# An antibody Fv against an HxlR-type helix-turn-helix protein

The surface covered by this antibody fragment consisted of the target's N-terminal helix, the loop after it and a neighbouring helix, with strands along one edge. The target was an HTH hxlR-type domain-containing protein from the Terrabacteria group, possibly just one domain of it. All structures and outcomes here were computed, and none was measured.

Target sequence: MVIIYILSEGTLRFSEIRRRLPHITEANLTKDLRMLERYGVIHREVYPAVPPKVEYSLTEMGKDVLPILNSINNWAKNRGCCKSRIRIATSSTS

Starting Fv: VH: EVQLVESGGGLVQPGRSLKLSCLASGSTFNYSAQKWIRQAPGKGLEWVASINPFDEETYYADTVKGRFTISRDNARNTLYLQMTSLRSEDTALYYCAAINIRLRYPTIAFWGPGTVVTVSS VL: EIVLTQSPTTMAASPGEKVTLNCLASSSVSRITWYQQKSGASPKLWIYGTSNLASGVPNRFSGSGSGTSYSLAISSMEAEDVATYYCLHHGSGLRITFGAGTKLELK

Predicted structure:
Amino acid sequence: MVIIYILSEGTLRFSEIRRRLPHITEANLTKDLRMLERYGVIHREVYPAVPPKVEYSLTEMGKDVLPILNSINNWAKNRGCCKSRIRIATSSTS
Amino acid sequence: EVQLVESGGGLVQPGRSLKLSCLASGSTFNYSAQKWIRQAPGKGLEWVASINPFDEETYYADTVKGRFTISRDNARNTLYLQMTSLRSEDTALYYCAAINIRLRYPTIAFWGPGTVVTVSS
Amino acid sequence: EIVLTQSPTTMAASPGEKVTLNCLASSSVSRITWYQQKSGASPKLWIYGTSNLASGVPNRFSGSGSGTSYSLAISSMEAEDVATYYCLHHGSGLRITFGAGTKLELK
């Protein structure tokens, strides 16, 4: 979930995503990104360069998930769960 | 389409406060990360603040950090900029802007017409 | 962190003339966005992802570049192209960097 929110801001490199998640290990971020890619939520693009440039972005399915997640968050907030967020195991912690 | 309309600008004395609003209408699927961007008379564009509407993370330019607060009321689809300790250097046309997430490379594509803030004795 | 230097600061061109506006980044960036702002109006998205024309932008406009050097070109200047053009870099962590703009005038 948090990775999806971060990528709603645009196309990002691994280091840029990791900077937003200060407590995640590289290994755990790599696993989460691979899983999101496998499920078709994010797209990983490799550009020929020295060194190779790798970027991550939301797929159309990933973009469609944003309003759903936002509705869940808004529903939880409106029921008096101030600042509460539902964590999805596939985003920042597993 | 998304439309953004700012309001709340005016003439204020230095040291005073002012709250800007930006009402968004149209498809909520089409935008993310809302921003305030300002343009002093005869000058270029300057980023002021951003909010990610999904995780509510906020970001500020160094020139306004500690004085300005960006916030959002998702139920009203309204973006706010609370400005305190205003200085003459804050005089500008303030734009509300947002990223179009449906572009191949998401970037700012939605701009309001702006609201004028004048800070003068 | 990234500084965008636009050149020239002001340019005049006759109708039909080829125009090139430059945007130089202080270090390598992945892509540049361009905005057109006419006097008295809000900026409009013009070119994004370095080379993609926004909806409604005439085909005489193009964008190119990589690394630190980027440009916006007009193959044949028209009166309606008179505006200030800004380049933008969307940096990491949601910081945005604008260039100072190039004012394009009709000669």

Binder residues carry H: or L: for the heavy or light chain and are numbered sequentially along each, while target residues have no prefix. Each variant was built from and compared with the parent, the best design up to that point.

## 1. H:Tyr59→Glu and H:Leu103→Arg

These mutations were predicted to leave binding about the same, and the starting design remained the parent. H:Tyr59 had hydrogen-bonded to Arg20, whereas the glutamate found no steady partner. In CDR-H3, H:Arg103 made a backbone hydrogen bond to Lys63, which the leucine had only grazed. Loss and gain may have cancelled.

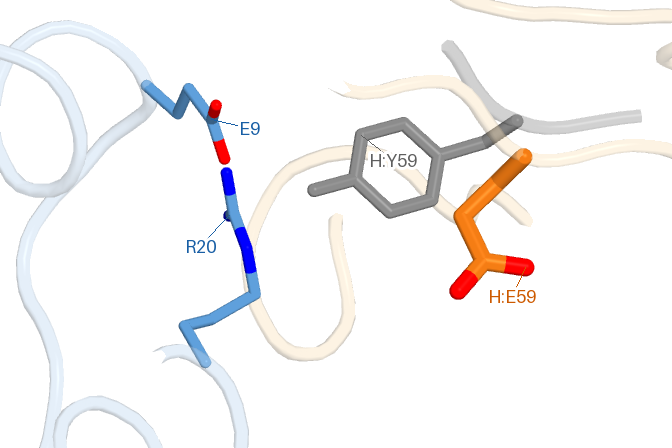
H:Tyr59→Glu, with the old side chain gray, the new one orange, and target residues Glu9 and Arg20 blue. Dashes in these pictures mark polar contacts in a single prediction; some don't hold up in repeat predictions, and the text doesn't count them.

## 2. H:Glu56→Asp and L:Leu94→Gly

This pair was predicted to diminish binding. H:Glu56 in CDR-H2 had formed salt bridges with Lys77 and Arg85, but the shorter aspartate reached only Lys77. Glycine gave up the leucine's packing against Glu9 in CDR-L3, so lost reach at either site could have been responsible.

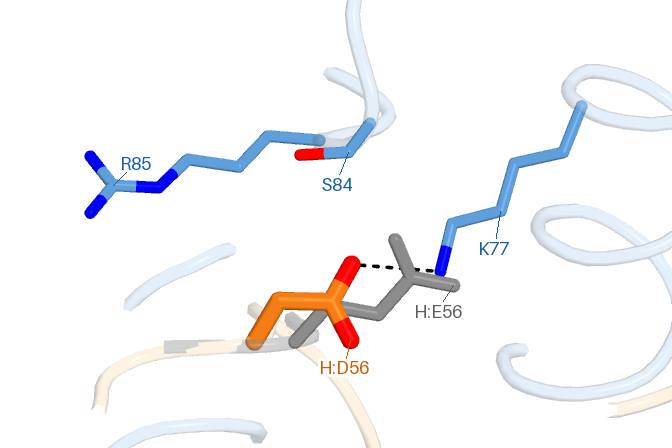
H:Glu56→Asp with Lys77, Ser84 and Arg85.

## 3. H:Ser32→Met and H:Ile101→Glu

Together, these were predicted to destabilize the complex. Methionine lost the CDR-H1 serine's hydrogen bond to the Ser8 backbone. H:Glu101 kept the backbone bond to Lys63 and packed against Ser8 and Leu66, perhaps at the cost of placing a charge beside a nonpolar side chain. The binder also shifted.

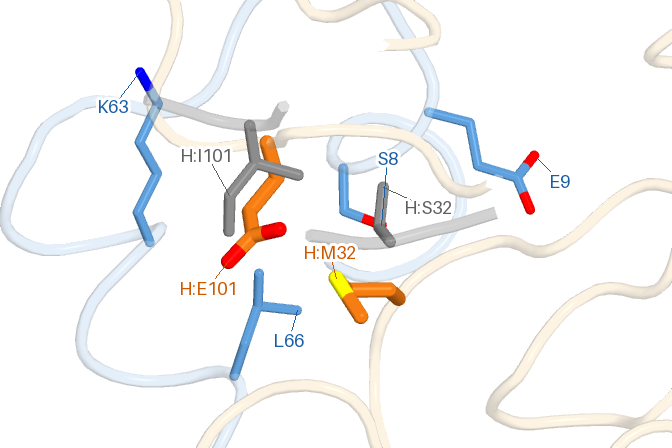
H:Ile101→Glu and H:Ser32→Met with Ser8, Glu9, Lys63 and Leu66.

## 4. H:Asp55→Ser and L:Leu94→Gly

The combination was predicted to diminish binding. H:Asp55 had rested against Tyr5 and paired with Arg20, though close to the like charge of Glu9. Serine held no steady contact, and H:Glu57 took over the salt bridge. Glycine again barely reached Glu9, and as the mutation shared with variant 2, it was a plausible culprit.

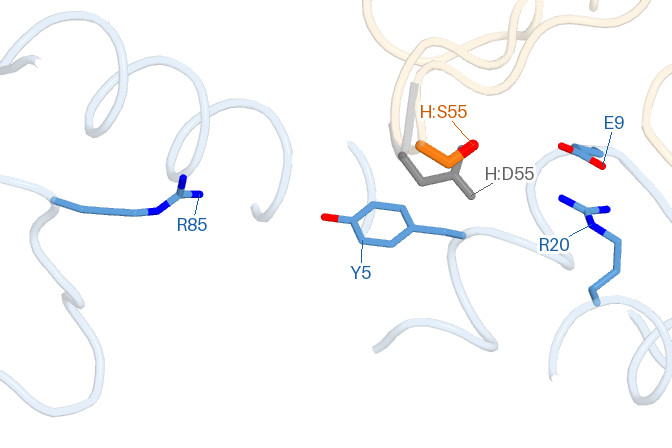
H:Asp55→Ser with Tyr5, Glu9, Arg20 and Arg85.

## 5. H:Asn52→Leu and L:Leu94→Trp

Severe destabilization of the complex was predicted for this variant. H:Asn52 had hydrogen-bonded to Ser8, Glu9 and the Tyr5 backbone, which a leucine side chain cannot do, and tryptophan added bulk where L:Leu94 had met Glu9. No reliable binding arrangement emerged, so the cause remained uncertain.

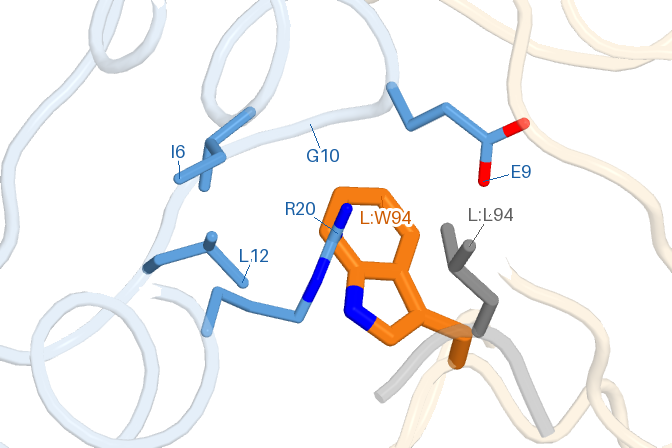
L:Leu94→Trp with Glu9, Gly10, Leu12 and Arg20.

## 6. H:Arg102→Gly and L:Ser92→Thr

These substitutions were predicted to diminish binding. H:Arg102 had lain against Lys63 and formed salt bridges with Glu60 and Asp64, while glycine merely brushed Lys63. L:Thr92 traded a hydrogen bond to Arg19 for packing against Glu16. Leaving the acidic patch unpaired seemed the likelier cost.

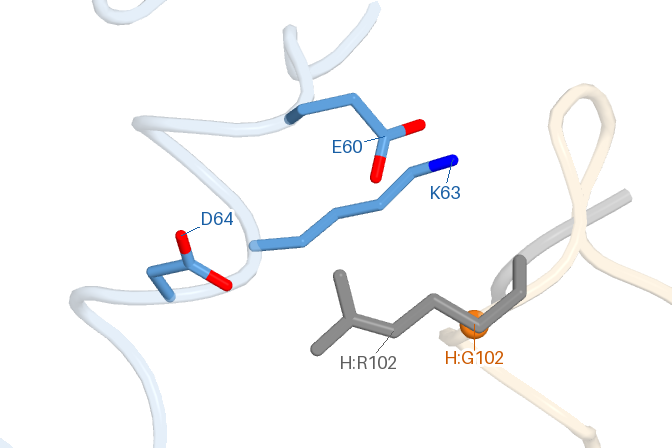
H:Arg102→Gly with Glu60, Lys63 and Asp64.

## 7. H:Ser32→Val and L:Arg31→Thr

The two were predicted to destabilize the complex. Valine, like methionine before it, could not replace the serine's hydrogen bond to Ser8. L:Arg31 in CDR-L1 had paired with Glu55 despite the nearby positive charge of Lys53, and threonine kept no lasting contact. Either missing polar link could have mattered.

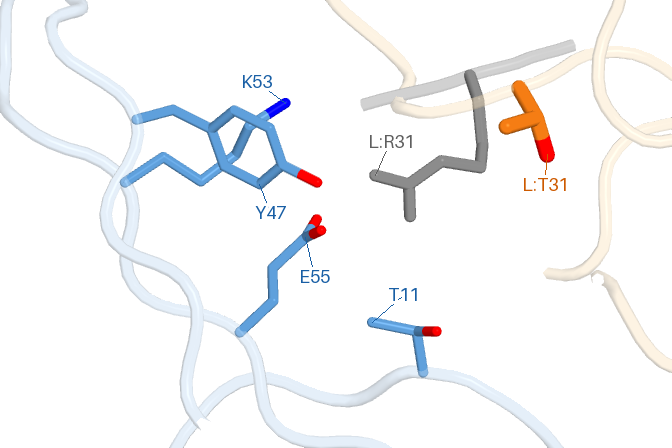
L:Arg31→Thr with Thr11, Tyr47, Lys53 and Glu55.

## 8. H:Ile101→Tyr and L:Ser92→Asp

This pair was predicted to boost binding, and it became the parent. Where isoleucine had offered a backbone hydrogen bond to Lys63, tyrosine packed against Ser8, Lys63 and Leu66, and H:Arg102 now supplied a backbone bond instead. L:Asp92 lost the bond to Arg19 and only skimmed Leu12 and Arg20. H:Phe54 gained packing against Val2 and Asn73, while H:Asn52 let go of Tyr5 and Glu9. A broad ring between the helices was the most plausible benefit, although it was never tested alone.

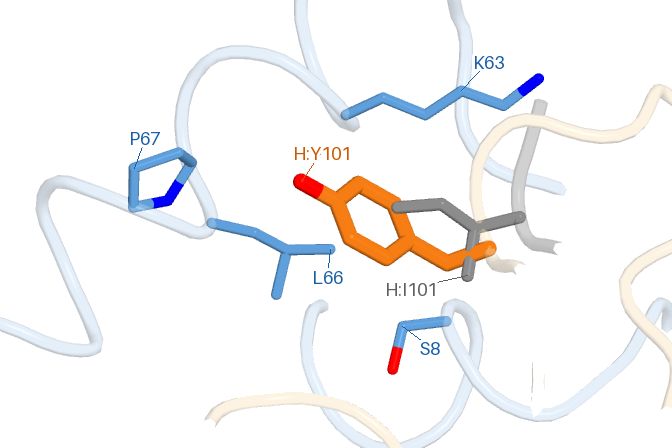
H:Ile101→Tyr with Ser8, Lys63, Leu66 and Pro67.

## 9. H:Phe54→Gly and H:Tyr105→Phe

Predicted binding hardly changed with these mutations, and the parent was kept. Glycine gave up the ring's packing against Val2, Tyr5 and Asn73, while position 105 touched Thr11 lightly before and after. H:Asn52 regained its hydrogen bond to Glu9, but the contacts did not fully explain why losing the ring cost so little.

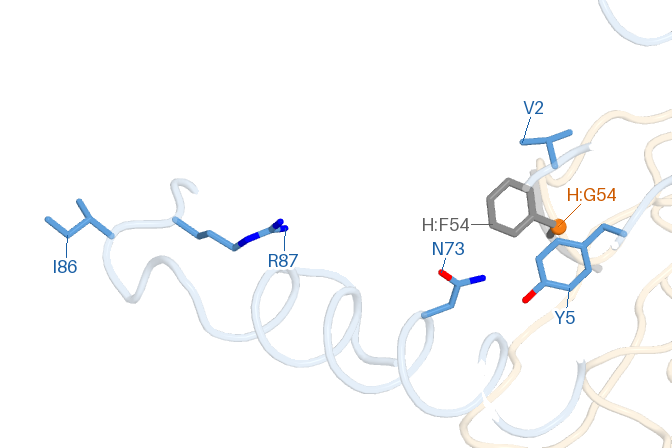
H:Phe54→Gly with Val2, Tyr5 and Asn73.

## 10. H:Pro53→Phe and L:Leu94→Glu

This variant was predicted to diminish binding sharply. H:Phe53 packed against Tyr5, which proline had barely reached, but H:Phe54 lost Asn73. L:Leu94 had packed against Arg20 in this parent; glutamate formed a salt bridge there but also came close to Glu9. Repulsion from Glu9 or crowding by the new ring may have outweighed the gains.

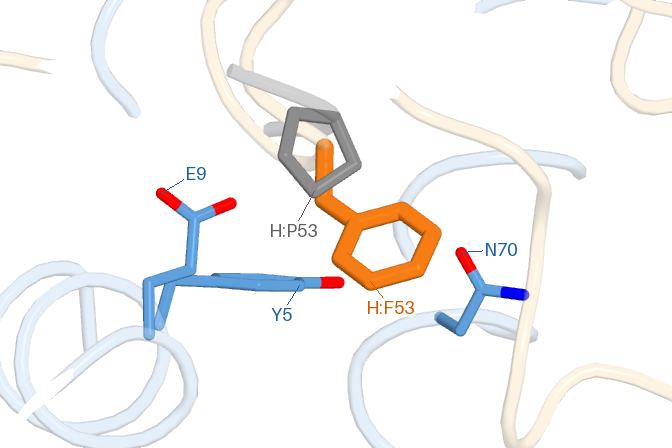
H:Pro53→Phe with Tyr5, Glu9 and Asn70.

## 11. H:Tyr31→Asn and L:Gly93→Glu

These mutations were predicted to destabilize the complex. H:Tyr31 had covered Pro67 and Asn70, whereas asparagine packed against Leu66 and hydrogen-bonded to Asn70. L:Glu93 only grazed Arg20, and L:Asp92 now sat near the like charge of Glu16. Lost aromatic surface or excess negative charge could have been at fault.

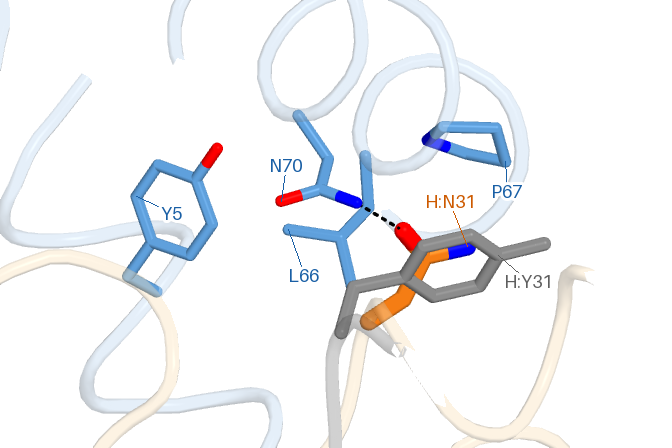
H:Tyr31→Asn with Leu66, Pro67 and Asn70.

## 12. H:Pro53→Leu and H:Tyr105→Phe

A boost in binding was predicted for this pair, which became the new parent. H:Leu53 packed against Tyr5 and made a backbone hydrogen bond to Glu9; unlike proline, leucine has a backbone NH to donate. H:Phe105 settled against Thr11, and H:Gln34 gained a hydrogen bond to Glu9, though H:Glu56 lost its salt bridge to Lys77. H:Tyr105→Phe had also appeared in the neutral variant 9, which hinted at the leucine's importance without establishing it.

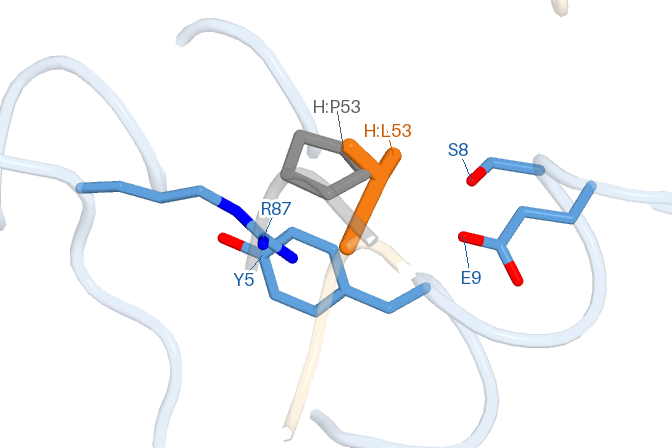
H:Pro53→Leu with Tyr5, Ser8, Glu9 and Arg87.

## 13. H:Phe29→Leu and L:Gly93→Arg

The pair was predicted to destabilize the complex greatly. Position 29 made only glancing contacts before and after, and L:Arg93 found no steady partner where glycine had brushed Glu9. The damage appeared indirect: H:Gln34 lost Glu9, L:Asp92 lost Leu12 and L:Leu94 lost Arg20, suggesting that CDR-L3 had been displaced.

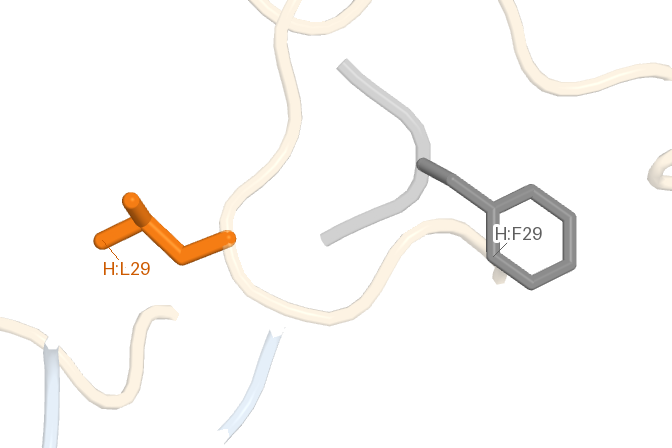
H:Phe29→Leu, with the old binder laid onto the new pose and no target residue near enough to draw.

## 14. H:Tyr101→Arg and L:Leu94→Asn

These changes were predicted to diminish binding greatly. H:Arg101 hydrogen-bonded to Ser8 and formed a salt bridge with Glu9, but abandoned the tyrosine's packing against Lys63 and Leu66. L:Asn94 barely reached Arg20, and H:Leu53 came off Tyr5. The new polar bonds apparently could not pay for the lost packing.

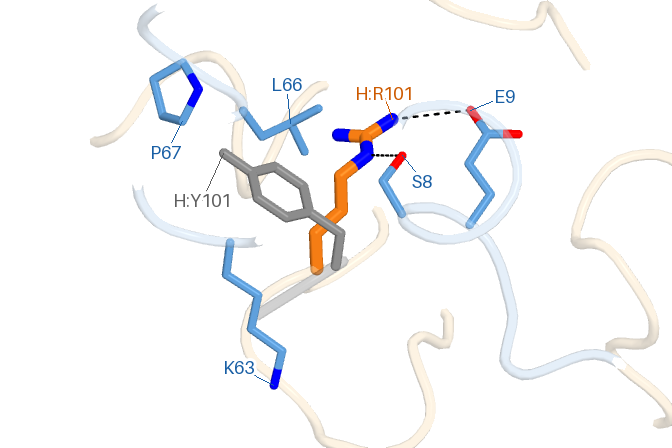
H:Tyr101→Arg with Ser8, Glu9, Lys63 and Leu66.

## 15. H:Tyr101→Glu and H:Leu103→Trp

Here the prediction was a strongly destabilized complex. Glutamate retained only the tyrosine's contact with Ser8, and tryptophan lost the backbone hydrogen bond that H:Leu103 had made to Lys63 in this parent. The binder shifted, breaking the bonds from H:Gln34 and H:Leu53 to Glu9. As in variants 3 and 14, a charge at position 101 seemed poorly suited.

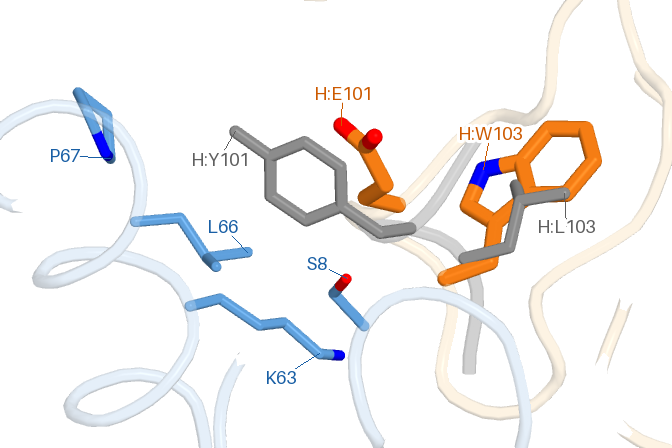
H:Tyr101→Glu and H:Leu103→Trp with Ser8, Lys63, Leu66 and Pro67.

## 16. H:Gln34→Met and L:Gly93→Ser

This combination was predicted to diminish binding. Methionine lost the glutamine's hydrogen bond to Glu9. L:Ser93 packed against Glu9 and bonded to its backbone, more than glycine had done, but H:Phe105 left Thr11 and L:Asp92 left Leu12. Those losses probably outweighed the serine's gain.

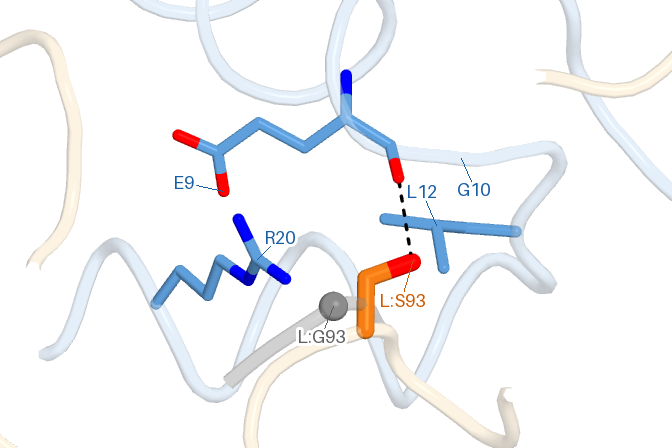
L:Gly93→Ser with Glu9, Gly10, Leu12 and Arg20.

## 17. H:Asn52→Asp and L:Leu94→Asp

These mutations were predicted to destabilize the complex severely. In the parent, H:Asn52 had lightly touched Glu9 and Arg20, and L:Leu94 had packed against Arg20. The variant could not be placed with confidence, so repulsion between the new carboxylates and Glu9 was only a conjecture.

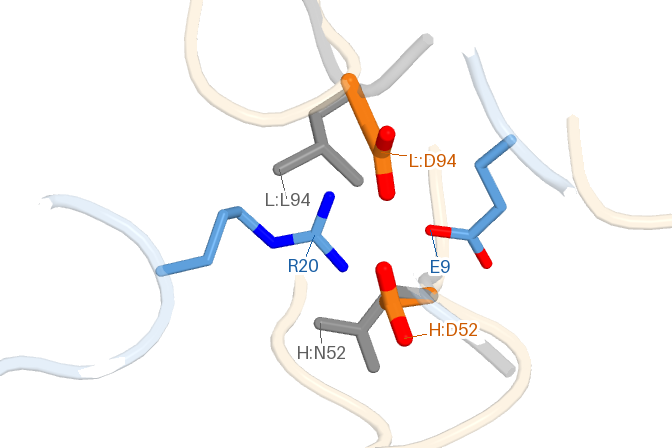
L:Leu94→Asp and H:Asn52→Asp, laid onto the earlier design's pose, with Glu9 and Arg20.

## The best design and what the target favored

Variant 12 was best overall, carrying H:Pro53→Leu, H:Ile101→Tyr, H:Tyr105→Phe and L:Ser92→Asp. It was predicted to bind far better than the start, with moderate confidence in the modelled interface.

Final Fv: VH: EVQLVESGGGLVQPGRSLKLSCLASGSTFNYSAQKWIRQAPGKGLEWVASINLFDEETYYADTVKGRFTISRDNARNTLYLQMTSLRSEDTALYYCAAINYRLRFPTIAFWGPGTVVTVSS VL: EIVLTQSPTTMAASPGEKVTLNCLASSSVSRITWYQQKSGASPKLWIYGTSNLASGVPNRFSGSGSGTSYSLAISSMEAEDVATYYCLHHGDGLRITFGAGTKLELK

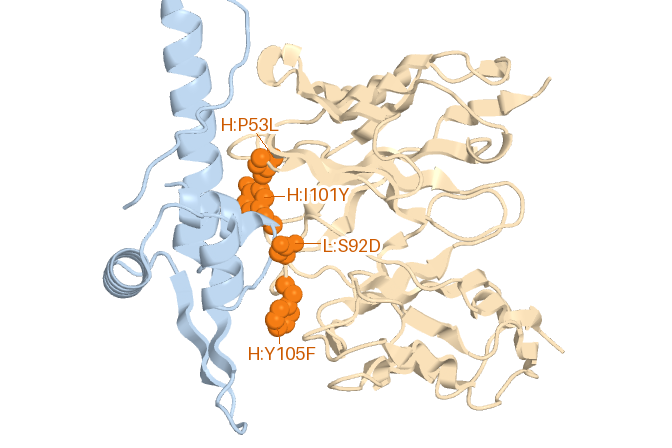
The final complex, with the target pale blue, the binder pale orange and side chains that differ from the start as orange spheres.

Because mutations always came in pairs, individual preferences remained inferences. The predictions favored uncharged packing at the centre: an aromatic H:Tyr101 across Ser8, Lys63 and Leu66, H:Leu53 against Tyr5, H:Phe105 against Thr11 and L:Leu94 against Arg20. The ring of H:Phe54 seemed less essential. Glu9 was best served by neutral hydrogen-bond donors, namely H:Gln34 and the H:Leu53 backbone. Positive charge suited the acidic edges, with H:Arg102 at Asp64 and L:Arg31 at Glu55, while the CDR-H3 backbone held Lys63.

The predictions disfavored a charge at H:101, added acids near Glu9, and nonpolar replacements for H:Ser32 or H:Gln34. Every variant that replaced H:Asn52, L:Gly93 or L:Leu94 also fared worse, even when it gained a salt bridge or hydrogen bond.